User: A loop threonine sits where both chains of this antibody Fv meet its target, a DUF6455 domain-containing protein from Donghicola. How should I read edits around this site?

Target: MSVSERYDHHAKLVANMADTLGVDLLERMQRGELDGEDLRQMVHKCTGCTSPCDCANWLDANAQGSEVAPSYCRNADTFEQMKG

Starting design: VH: QVQLQQSGAELMKPGASVKISCKSTGYNITDGAMEWIKQRPGHGLEWIGEISPFNDFSNYNEKFKGKATFTADTSSNTAYMQLSSLTFEDSAVYYCARRDWDDDYVPMAYWGQGTSVTVSS VL: DIVMTQSPSSLSASLGGRVTITCKASQDIGKKLGWYQHRPGKGPRLLIHYGDKLQPGIPSRFSGGGSGRDYSFNISNLEPEDIATYYCLQHYKIYTFGGGTKLEIK

Modelled complex:
């Protein structure tokens, strides 16, 4: 997997996780609550994840939604802050 | 054939800084994370942190923030760890180890030979 | 943070014998656990990944098991080369090594 492909893969994981947790990243960006650098940092954190395969499987299993991210998610605290 | 070759032993004085290298052959360092591990005599193995060379992103164990700094040179396929403000407690063997991006189930599988740092007045 | 409690801290066994080492995690780690052999003067060597999967080139006299929070590691038919310190490592959430087990052969 190329460097570009890896970054895009993890950007999708971050976006899918947000959707699953009920966090609207685009709306937050439009409101000025999240900027492009914040999003880039979330994706960088995600690229270091030790469980990307488990994450993808978890997202498939929880397509209907979830209140919390998996505990291994490096963005779990960030998503929790966004929820409330 | 993946190999990690670390720089040689260092004898240092308190307050100095040291930079340890970890040169990779048989794989591109942008294809995984480089982990750094400390072993003091009698203290087992302790994770210091990691660098993701493809985006130059480092994640540190909180205990080592301010002590360790990671860099990487992708053109030479080499990762580095600098230890600052050395004390006697920094005397240890330091390892680099490689983690692949693409496998959740296999942890650090390839390790360097270790670099001994001795801090002595 | 996930705490890994490894037992025993040291043990002594006879050649040809069998030993068991355990690691208990402070939470379920989904078998994201490796076992390492560390001989003095060398880098650690990964023996087992995902709780019970033997690494290529590692003799079958090494084995692992367990799930959830409780994991075990066994060496049968002990050989002199097995003198080492053994560590578990969880990699479910960042990394935590167990405290290690120093194996001596008498």
């Amino acid at each position: 997997m190329s460097v570009s492909e890896r970054y895009d893969h993890h950007a999708k994981l971050v976006a899918n996780m947000a959707d699953t947790l009920g966090v609207d990243l685009l709306e937050r960006m439009q409101r000025g609550e999240l900027d492009g650098e914040d999003l880039r940092q979330m994706v960088h954190k995600c690229t270091g994840c030790t469980s990307p395969c488990d994450c993808a499987n978890w997202l498939d299993a929880n397509a209907q939604g979830s209140e919390v991210a998996p505990s291994y998610c490096r963005n779990a605290d960030t998503f929790e802050q966004m929820k409330g | 054939q993946v190999q990690l070759q670390q720089s040689g032993a260092e004898l240092m004085k308190p307050g100095a800084s040291v930079k340890i290298s970890c040169k990779s052959t048989g794989y591109n360092i942008t294809d995984g994370a480089m982990e750094w591990i400390k072993q003091r005599p009698g203290h087992g193995l302790e994770w210091i942190g990691e660098i993701s060379p493809f985006n130059d992103f480092s994640n540190y164990n909180e205990k080592f923030k301010g002590k360790a700094t990671f860099t990487a040179d992708t053109s030479s396929n080499t990762a580095y760890m600098q230890l600052s403000s050395l004390t006697f407690e920094d005397s240890a063997v330091y390892y680099c180890a490689r983690r692949d991006w693409d496998d959740d189930y296999v942890p650090m599988a390839y390790w360097g030979q270790g670099t001994s740092v001795t801090v002595s007045s | 943070d996930i705490v890994m409690t490894q037992s025993p801290s040291s043990l002594s066994a006879s050649l040809g014998g069998r030993v068991t080492i355990t690691c208990k995690a402070s939470q379920d780690i989904g078998k994201k656990l490796g076992w390492y052999q560390h001989r003095p003067g060398k880098g650690p060597r990964l023996l087992i990944h995902y709780g019970d999967k033997l690494q290529p080139g590692i003799p079958s006299r090494f084995s692992g098991g367990g799930s959830g929070r409780d994991y075990s590691f066994n060496i049968s038919n002990l050989e002199p080369e097995d003198i080492a310190t053994y560590y578990c490592l969880q990699h479910y959430k960042i990394y935590t090594f167990g405290g290690g087990t120093k194996l001596e052969i008498k």

Model: All structures and binding outcomes here are computational estimates, and none has been measured. Numbering runs sequentially along each chain, without an antibody scheme, and binder residues are marked VH or VL. That threonine is target T50. Each mutant is made from the running best and compared with it.

User: What do VH D104S, VL Y92L and VL Y95F do together?

Model: VH D104, in CDR-H3, rests against target P52 and C53 and hydrogen-bonds to the C53 backbone. In CDR-L3, VL Y92 bonds to target S71 and touches Y72, while VL Y95 touches T50. Predicted affinity is essentially unchanged, so the starting design stays. The serine only grazes T50, but the leucine keeps Y72 and bonds to T50 through its backbone, and the phenylalanine keeps T50. VH F54 also reaches target R6, so gains may offset losses.

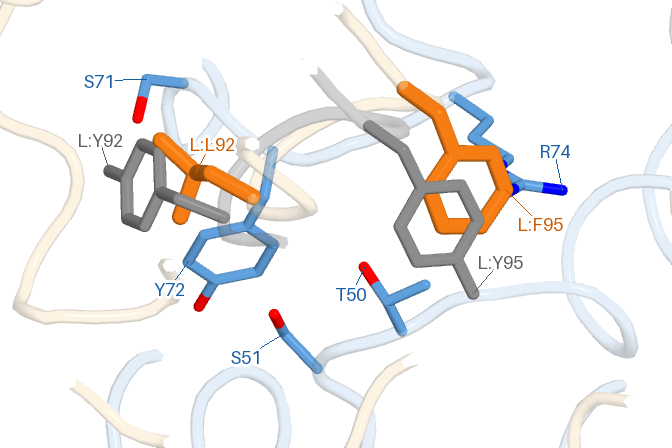
VL Y92L and Y95F, with old side chains in gray, new ones in orange, and target T50, S71, Y72 and R74 in blue. Each close-up shows one of several predicted models, with close polar atoms joined by dashes; some don't hold up in repeat predictions, and the text doesn't count them.

User: What about VH W101Q?

Model: This CDR-H3 tryptophan lies against target R6. The mutant comes out level in the prediction and is not kept. Glutamine finds no lasting contact, which suggests the ring contributes little in this design.

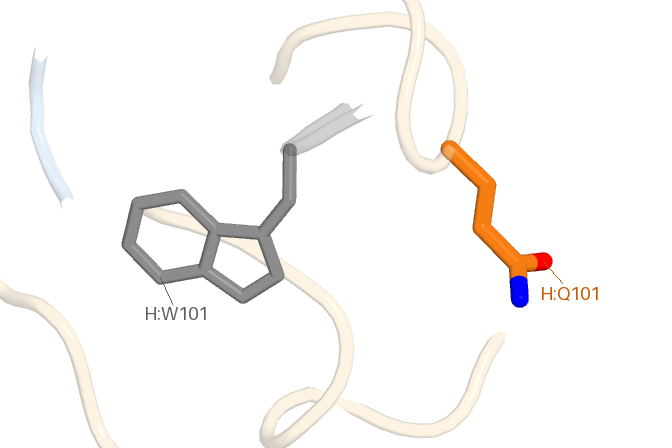
VH W101Q, with the old binder overlaid on the new pose and no target residue close enough to draw.

User: And VH N55Y?

Model: The asparagine, in CDR-H2, touches and hydrogen-bonds to target H44. Predicted affinity increases, making this the running best. Tyrosine nestles among the target's helical residues V3, Y7, H44 and T47 and bonds to the V3 backbone, while VH D104 gains a salt bridge to target R6. The larger ring probably spans surface that asparagine cannot reach.

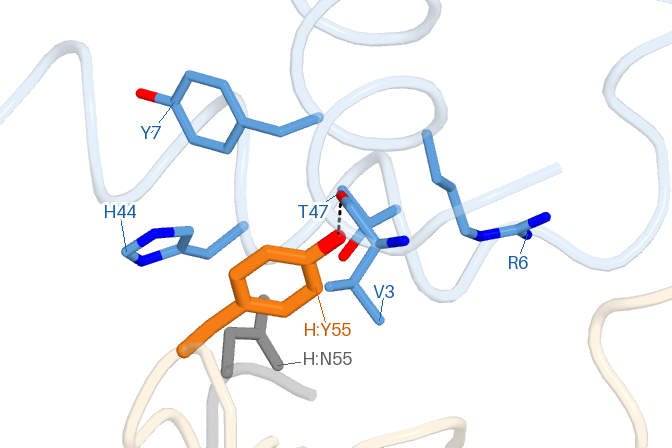
VH N55Y with target V3, Y7, H44 and T47.

User: How do VH Y55F, VH R99F and VL Y92F fare?

Model: VH Y55 holds the patch just described. VH R99, in CDR-H3, bonds to the backbone of target G48 and C49 and touches T50. VL Y92 now makes backbone hydrogen bonds to target T50 and S51 and leans on Y72. The mutant comes out far behind in the prediction, with no reliable docking arrangement. Every edit removes side-chain hydrogen-bonding groups, but none can be blamed individually here.

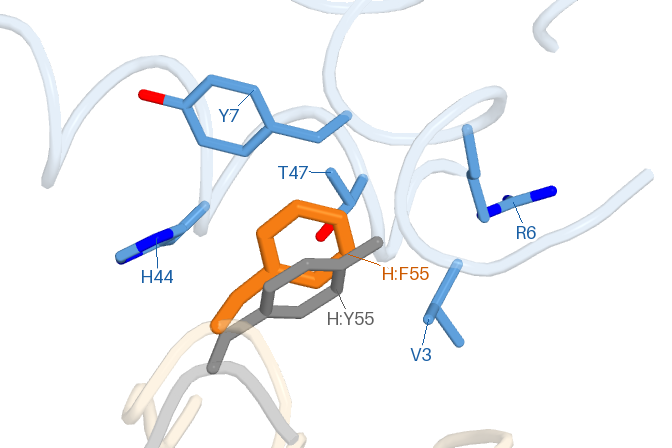
VH Y55F, overlaid on the earlier pose, with target V3, Y7, H44 and T47.

User: What happens with VH Y55H, F57Y and R99M?

Model: VH Y55 and R99 start with those same contacts, and VH F57, in CDR-H2, lies along target Q41, H44 and K45. Predicted affinity decreases sharply, and the antibody's placement becomes uncertain. Disturbed helix packing, lost backbone bonds or both could be responsible.

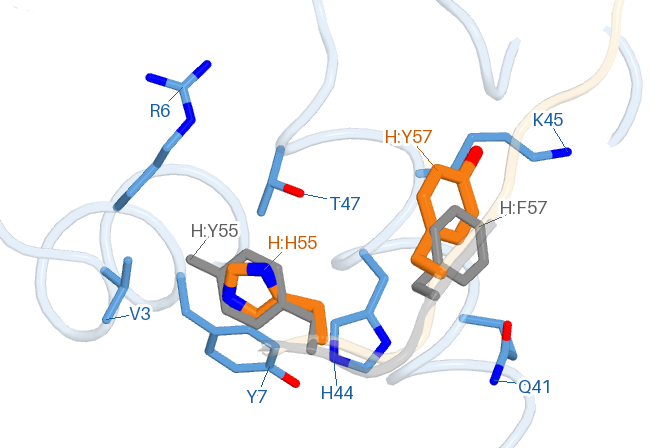
VH Y55H and F57Y, overlaid on the earlier pose, with target V3, Y7, Q41, H44 and K45.

User: And VH T30V and Y55W with VL H91R?

Model: VH T30, in CDR-H1, just brushes target V3, and VH Y55 reaches from V3 to H44. VL H91, in CDR-L3, touches target T50 and bonds to it through the backbone. The combination is predicted to diminish binding greatly, leaving no trustworthy contacts to read. Tryptophan's bulk or arginine's charge might fit poorly, but these effects are not separated.

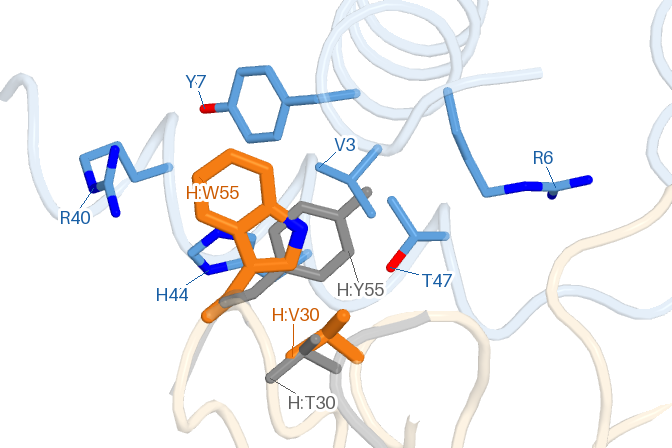
VH Y55W and T30V with target V3, Y7, H44 and T47.

User: What does VH F57Q do alone?

Model: The phenylalanine covers target Q41, H44 and K45. This mutant falls far behind in the prediction and has no dependable bound position. That stretch of helix probably needs a broad, nonpolar face against it, which flexible, polar glutamine lacks.

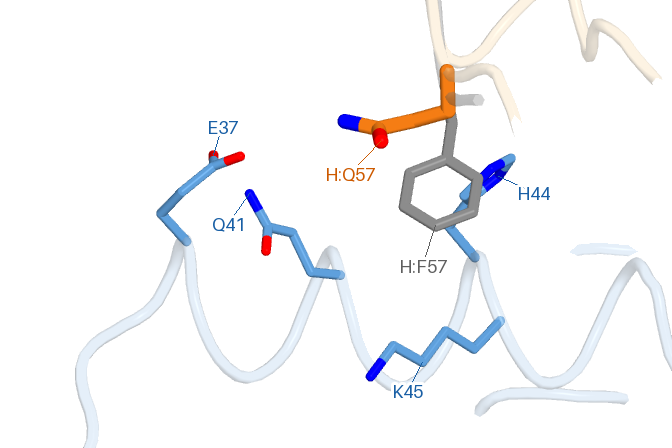
VH F57Q with target E37, Q41, H44 and K45.

User: And VH R99L alone?

Model: The arginine bonds to the target backbone at G48 and C49 and touches T50, while sitting near the positive charges of R6 and R74. Predicted affinity decreases steeply, and no convincing complex forms. Leucine removes any charge repulsion, but its side chain cannot donate hydrogen bonds, and those bonds appear to matter more.

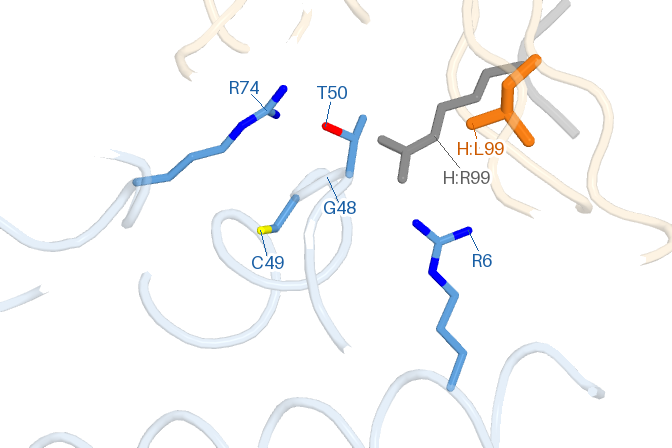
VH R99L with target R6, G48, C49, T50 and R74.

User: How about VH Y105R?

Model: This CDR-H3 tyrosine rests on target C53 in the running best. The edit is predicted to diminish binding. Arginine finds no stable partner, and neighboring VH D104 trades its salt bridge with target R6 for contact with C53, close to the negative D54. Lost ring packing and this less favorable charge pairing may both contribute.

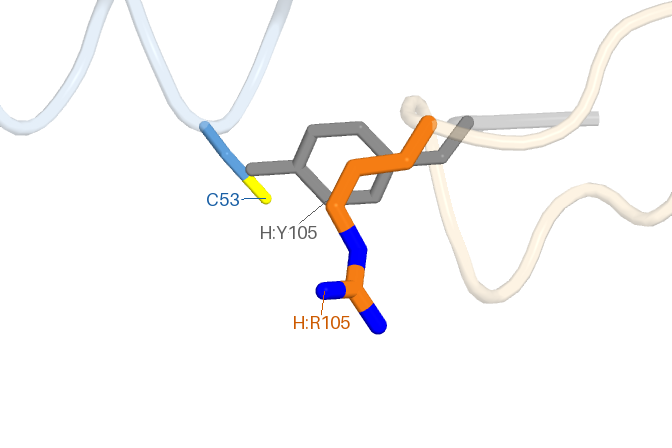
VH Y105R with target C53.

User: What does VH M108F do?

Model: This CDR-H3 methionine has no persistent contact with the target. The mutant comes out ahead in the prediction and becomes the running best. Phenylalanine makes no such contact either, but VH Y105 now touches target R6 and H10 and hydrogen-bonds to H10. The effect seems indirect, perhaps through the loop's shape.

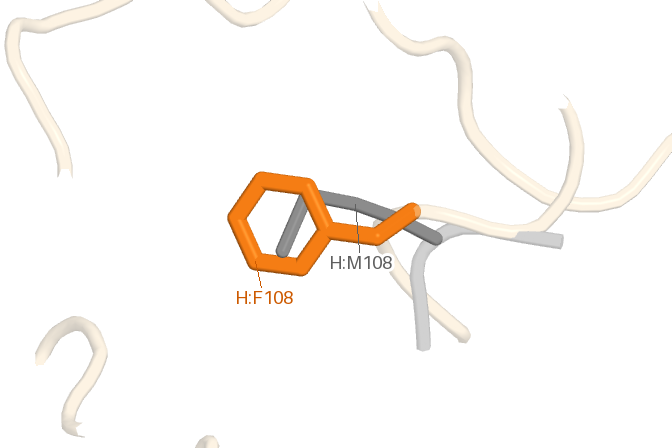
VH M108F, with no target residue near enough to draw.

User: And VL K93H?

Model: The lysine, in CDR-L3, lies against target S71 and Y72. Predicted affinity holds about steady, so the running best stays. Histidine touches Y72 and bonds to its backbone, and VL Y92 gains a bond to target S71 while losing one to S51. Packing of VH Y105 on target H10 and VH P107 on T50 also disappears, so the changes plausibly cancel.

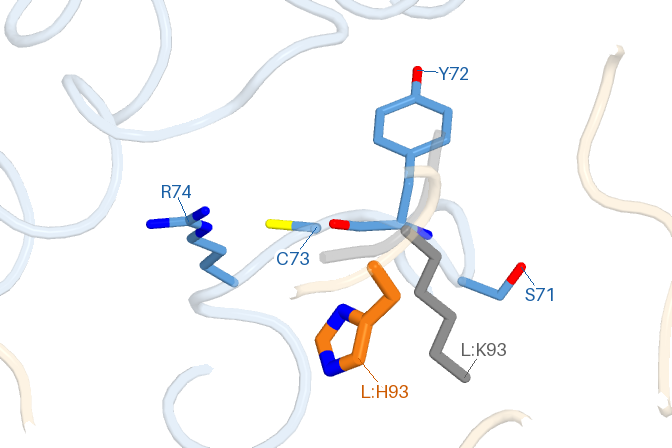
VL K93H with target S71, Y72, C73 and R74.

User: What about VH R99Y?

Model: Here the arginine touches target G48 and bonds to its backbone. Tyrosine is predicted to diminish binding severely, and the complex cannot be placed with confidence. A ring with a hydroxyl apparently cannot replace arginine's flexible reach and hydrogen-bond donors.

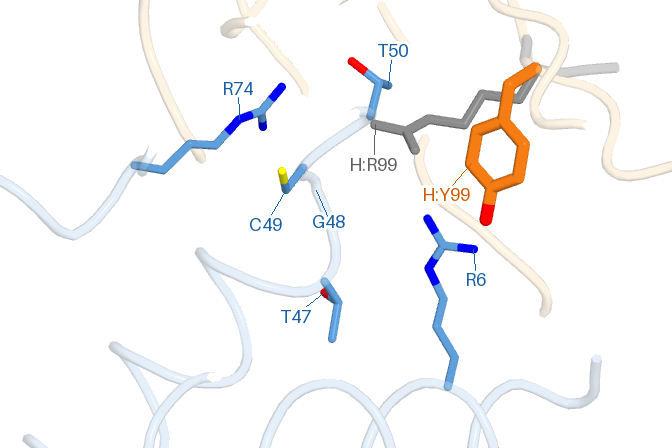
VH R99Y, overlaid on the earlier pose, with target R6, G48, C49, T50 and R74.

User: How do VH F54Y, VL Y92H and VL Y95F fare?

Model: VH F54, in CDR-H2, touches target V3. VL Y92 contacts target Y72 and makes a backbone bond to S51, while VL Y95 touches T50 and bonds to R74. This mutant comes out behind in the prediction. The new rings keep V3, Y72 and T50 respectively, but those hydrogen bonds vanish, as does packing by VH Y105 on target H10 and VH P107 on T50. A new bond from VL K32 to target S51 seems not to compensate, though no edit is isolated.

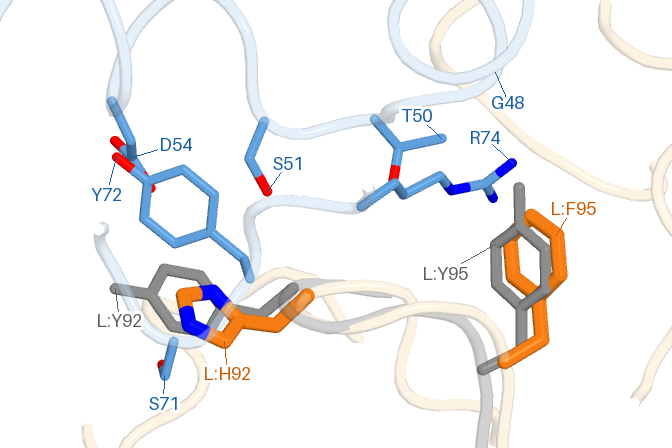
VL Y92H and Y95F with target T50, S51, Y72 and R74.

User: And VL Y92A?

Model: The tyrosine leans on target Y72, and its backbone bonds to S51. Predicted affinity decreases greatly, with no reliable binding geometry. Alanine keeps the backbone, so missing side-chain bulk is the likely cause. That fits leucine being tolerated in the earlier combination.

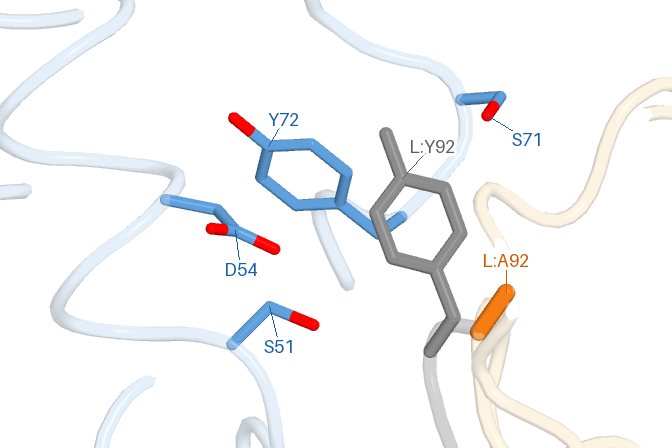
VL Y92A with target S51, D54, S71 and Y72.

User: What do VL H91Y, K93H and I94L do together?

Model: VL H91 touches and hydrogen-bonds to target T50, VL K93 lies against target S71 and Y72, and VL I94 only skims R74. These CDR-L3 edits are predicted to boost binding greatly, and the mutant becomes the running best. Tyrosine keeps the packing and backbone bond to T50, histidine touches Y72 and bonds to its backbone, and leucine settles against R74. VH W101 gains contact with target R6 and T47, including a backbone bond to R6, while VH Y105 leaves R6 and H10. A closer fit across both chains may explain it. VL K93H alone makes little difference, so the gain probably needs at least one of its companions.

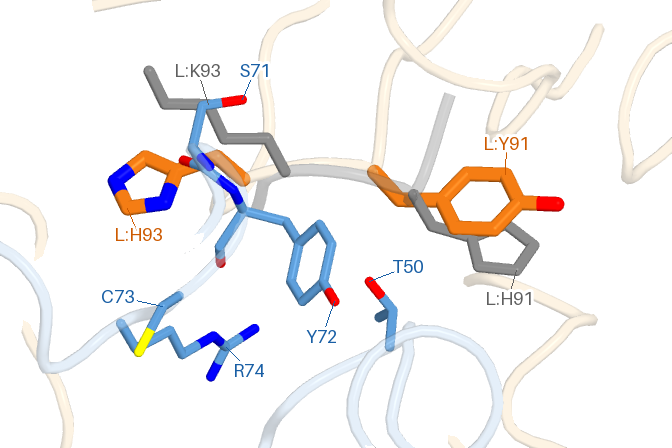
VL K93H and H91Y with target T50, S71, Y72 and R74.

User: Which design is best overall?

Model: The one carrying VH N55Y and M108F with VL H91Y, K93H and I94L. It comes out far ahead of the start in the prediction, with a confidently modelled interface.

Final design: VH: QVQLQQSGAELMKPGASVKISCKSTGYNITDGAMEWIKQRPGHGLEWIGEISPFYDFSNYNEKFKGKATFTADTSSNTAYMQLSSLTFEDSAVYYCARRDWDDDYVPFAYWGQGTSVTVSS VL: DIVMTQSPSSLSASLGGRVTITCKASQDIGKKLGWYQHRPGKGPRLLIHYGDKLQPGIPSRFSGGGSGRDYSFNISNLEPEDIATYYCLQYYHLYTFGGGTKLEIK

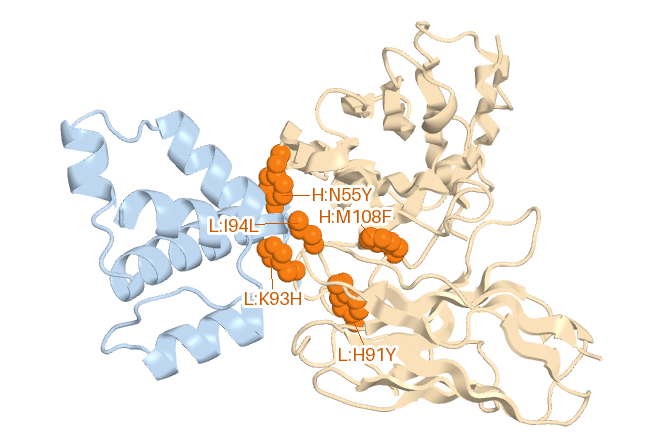
The whole final complex, with the target in pale blue, the binder in pale orange and side chains that differ from the start as orange spheres.

User: So what does this target want from a binder?

Model: The predictions favor aromatic rings against the target's helices: VH F54 on V3, VH Y55 spanning V3, Y7, H44 and T47, and VH F57 along Q41, H44 and K45. They favor arginine at VH 99, bonding to the target's G48 backbone despite nearby positive charges, and phenylalanine at VH 108, probably as indirect support.

Against the target's loops, they favor a bulky side chain at VL 92 beside Y72, and VL Y91, H93 and L94 as a set against T50, Y72 and R74. The modelled interface also pairs VH E50 with target R74, VH D104 with target R6, and VL K32 with target D54, though no single edit tests these salt bridges.

The predictions argue against replacing VH R99 with a nonpolar or aromatic residue, putting glutamine at VH 57 or arginine at VH 105, and trimming VL Y92 to alanine.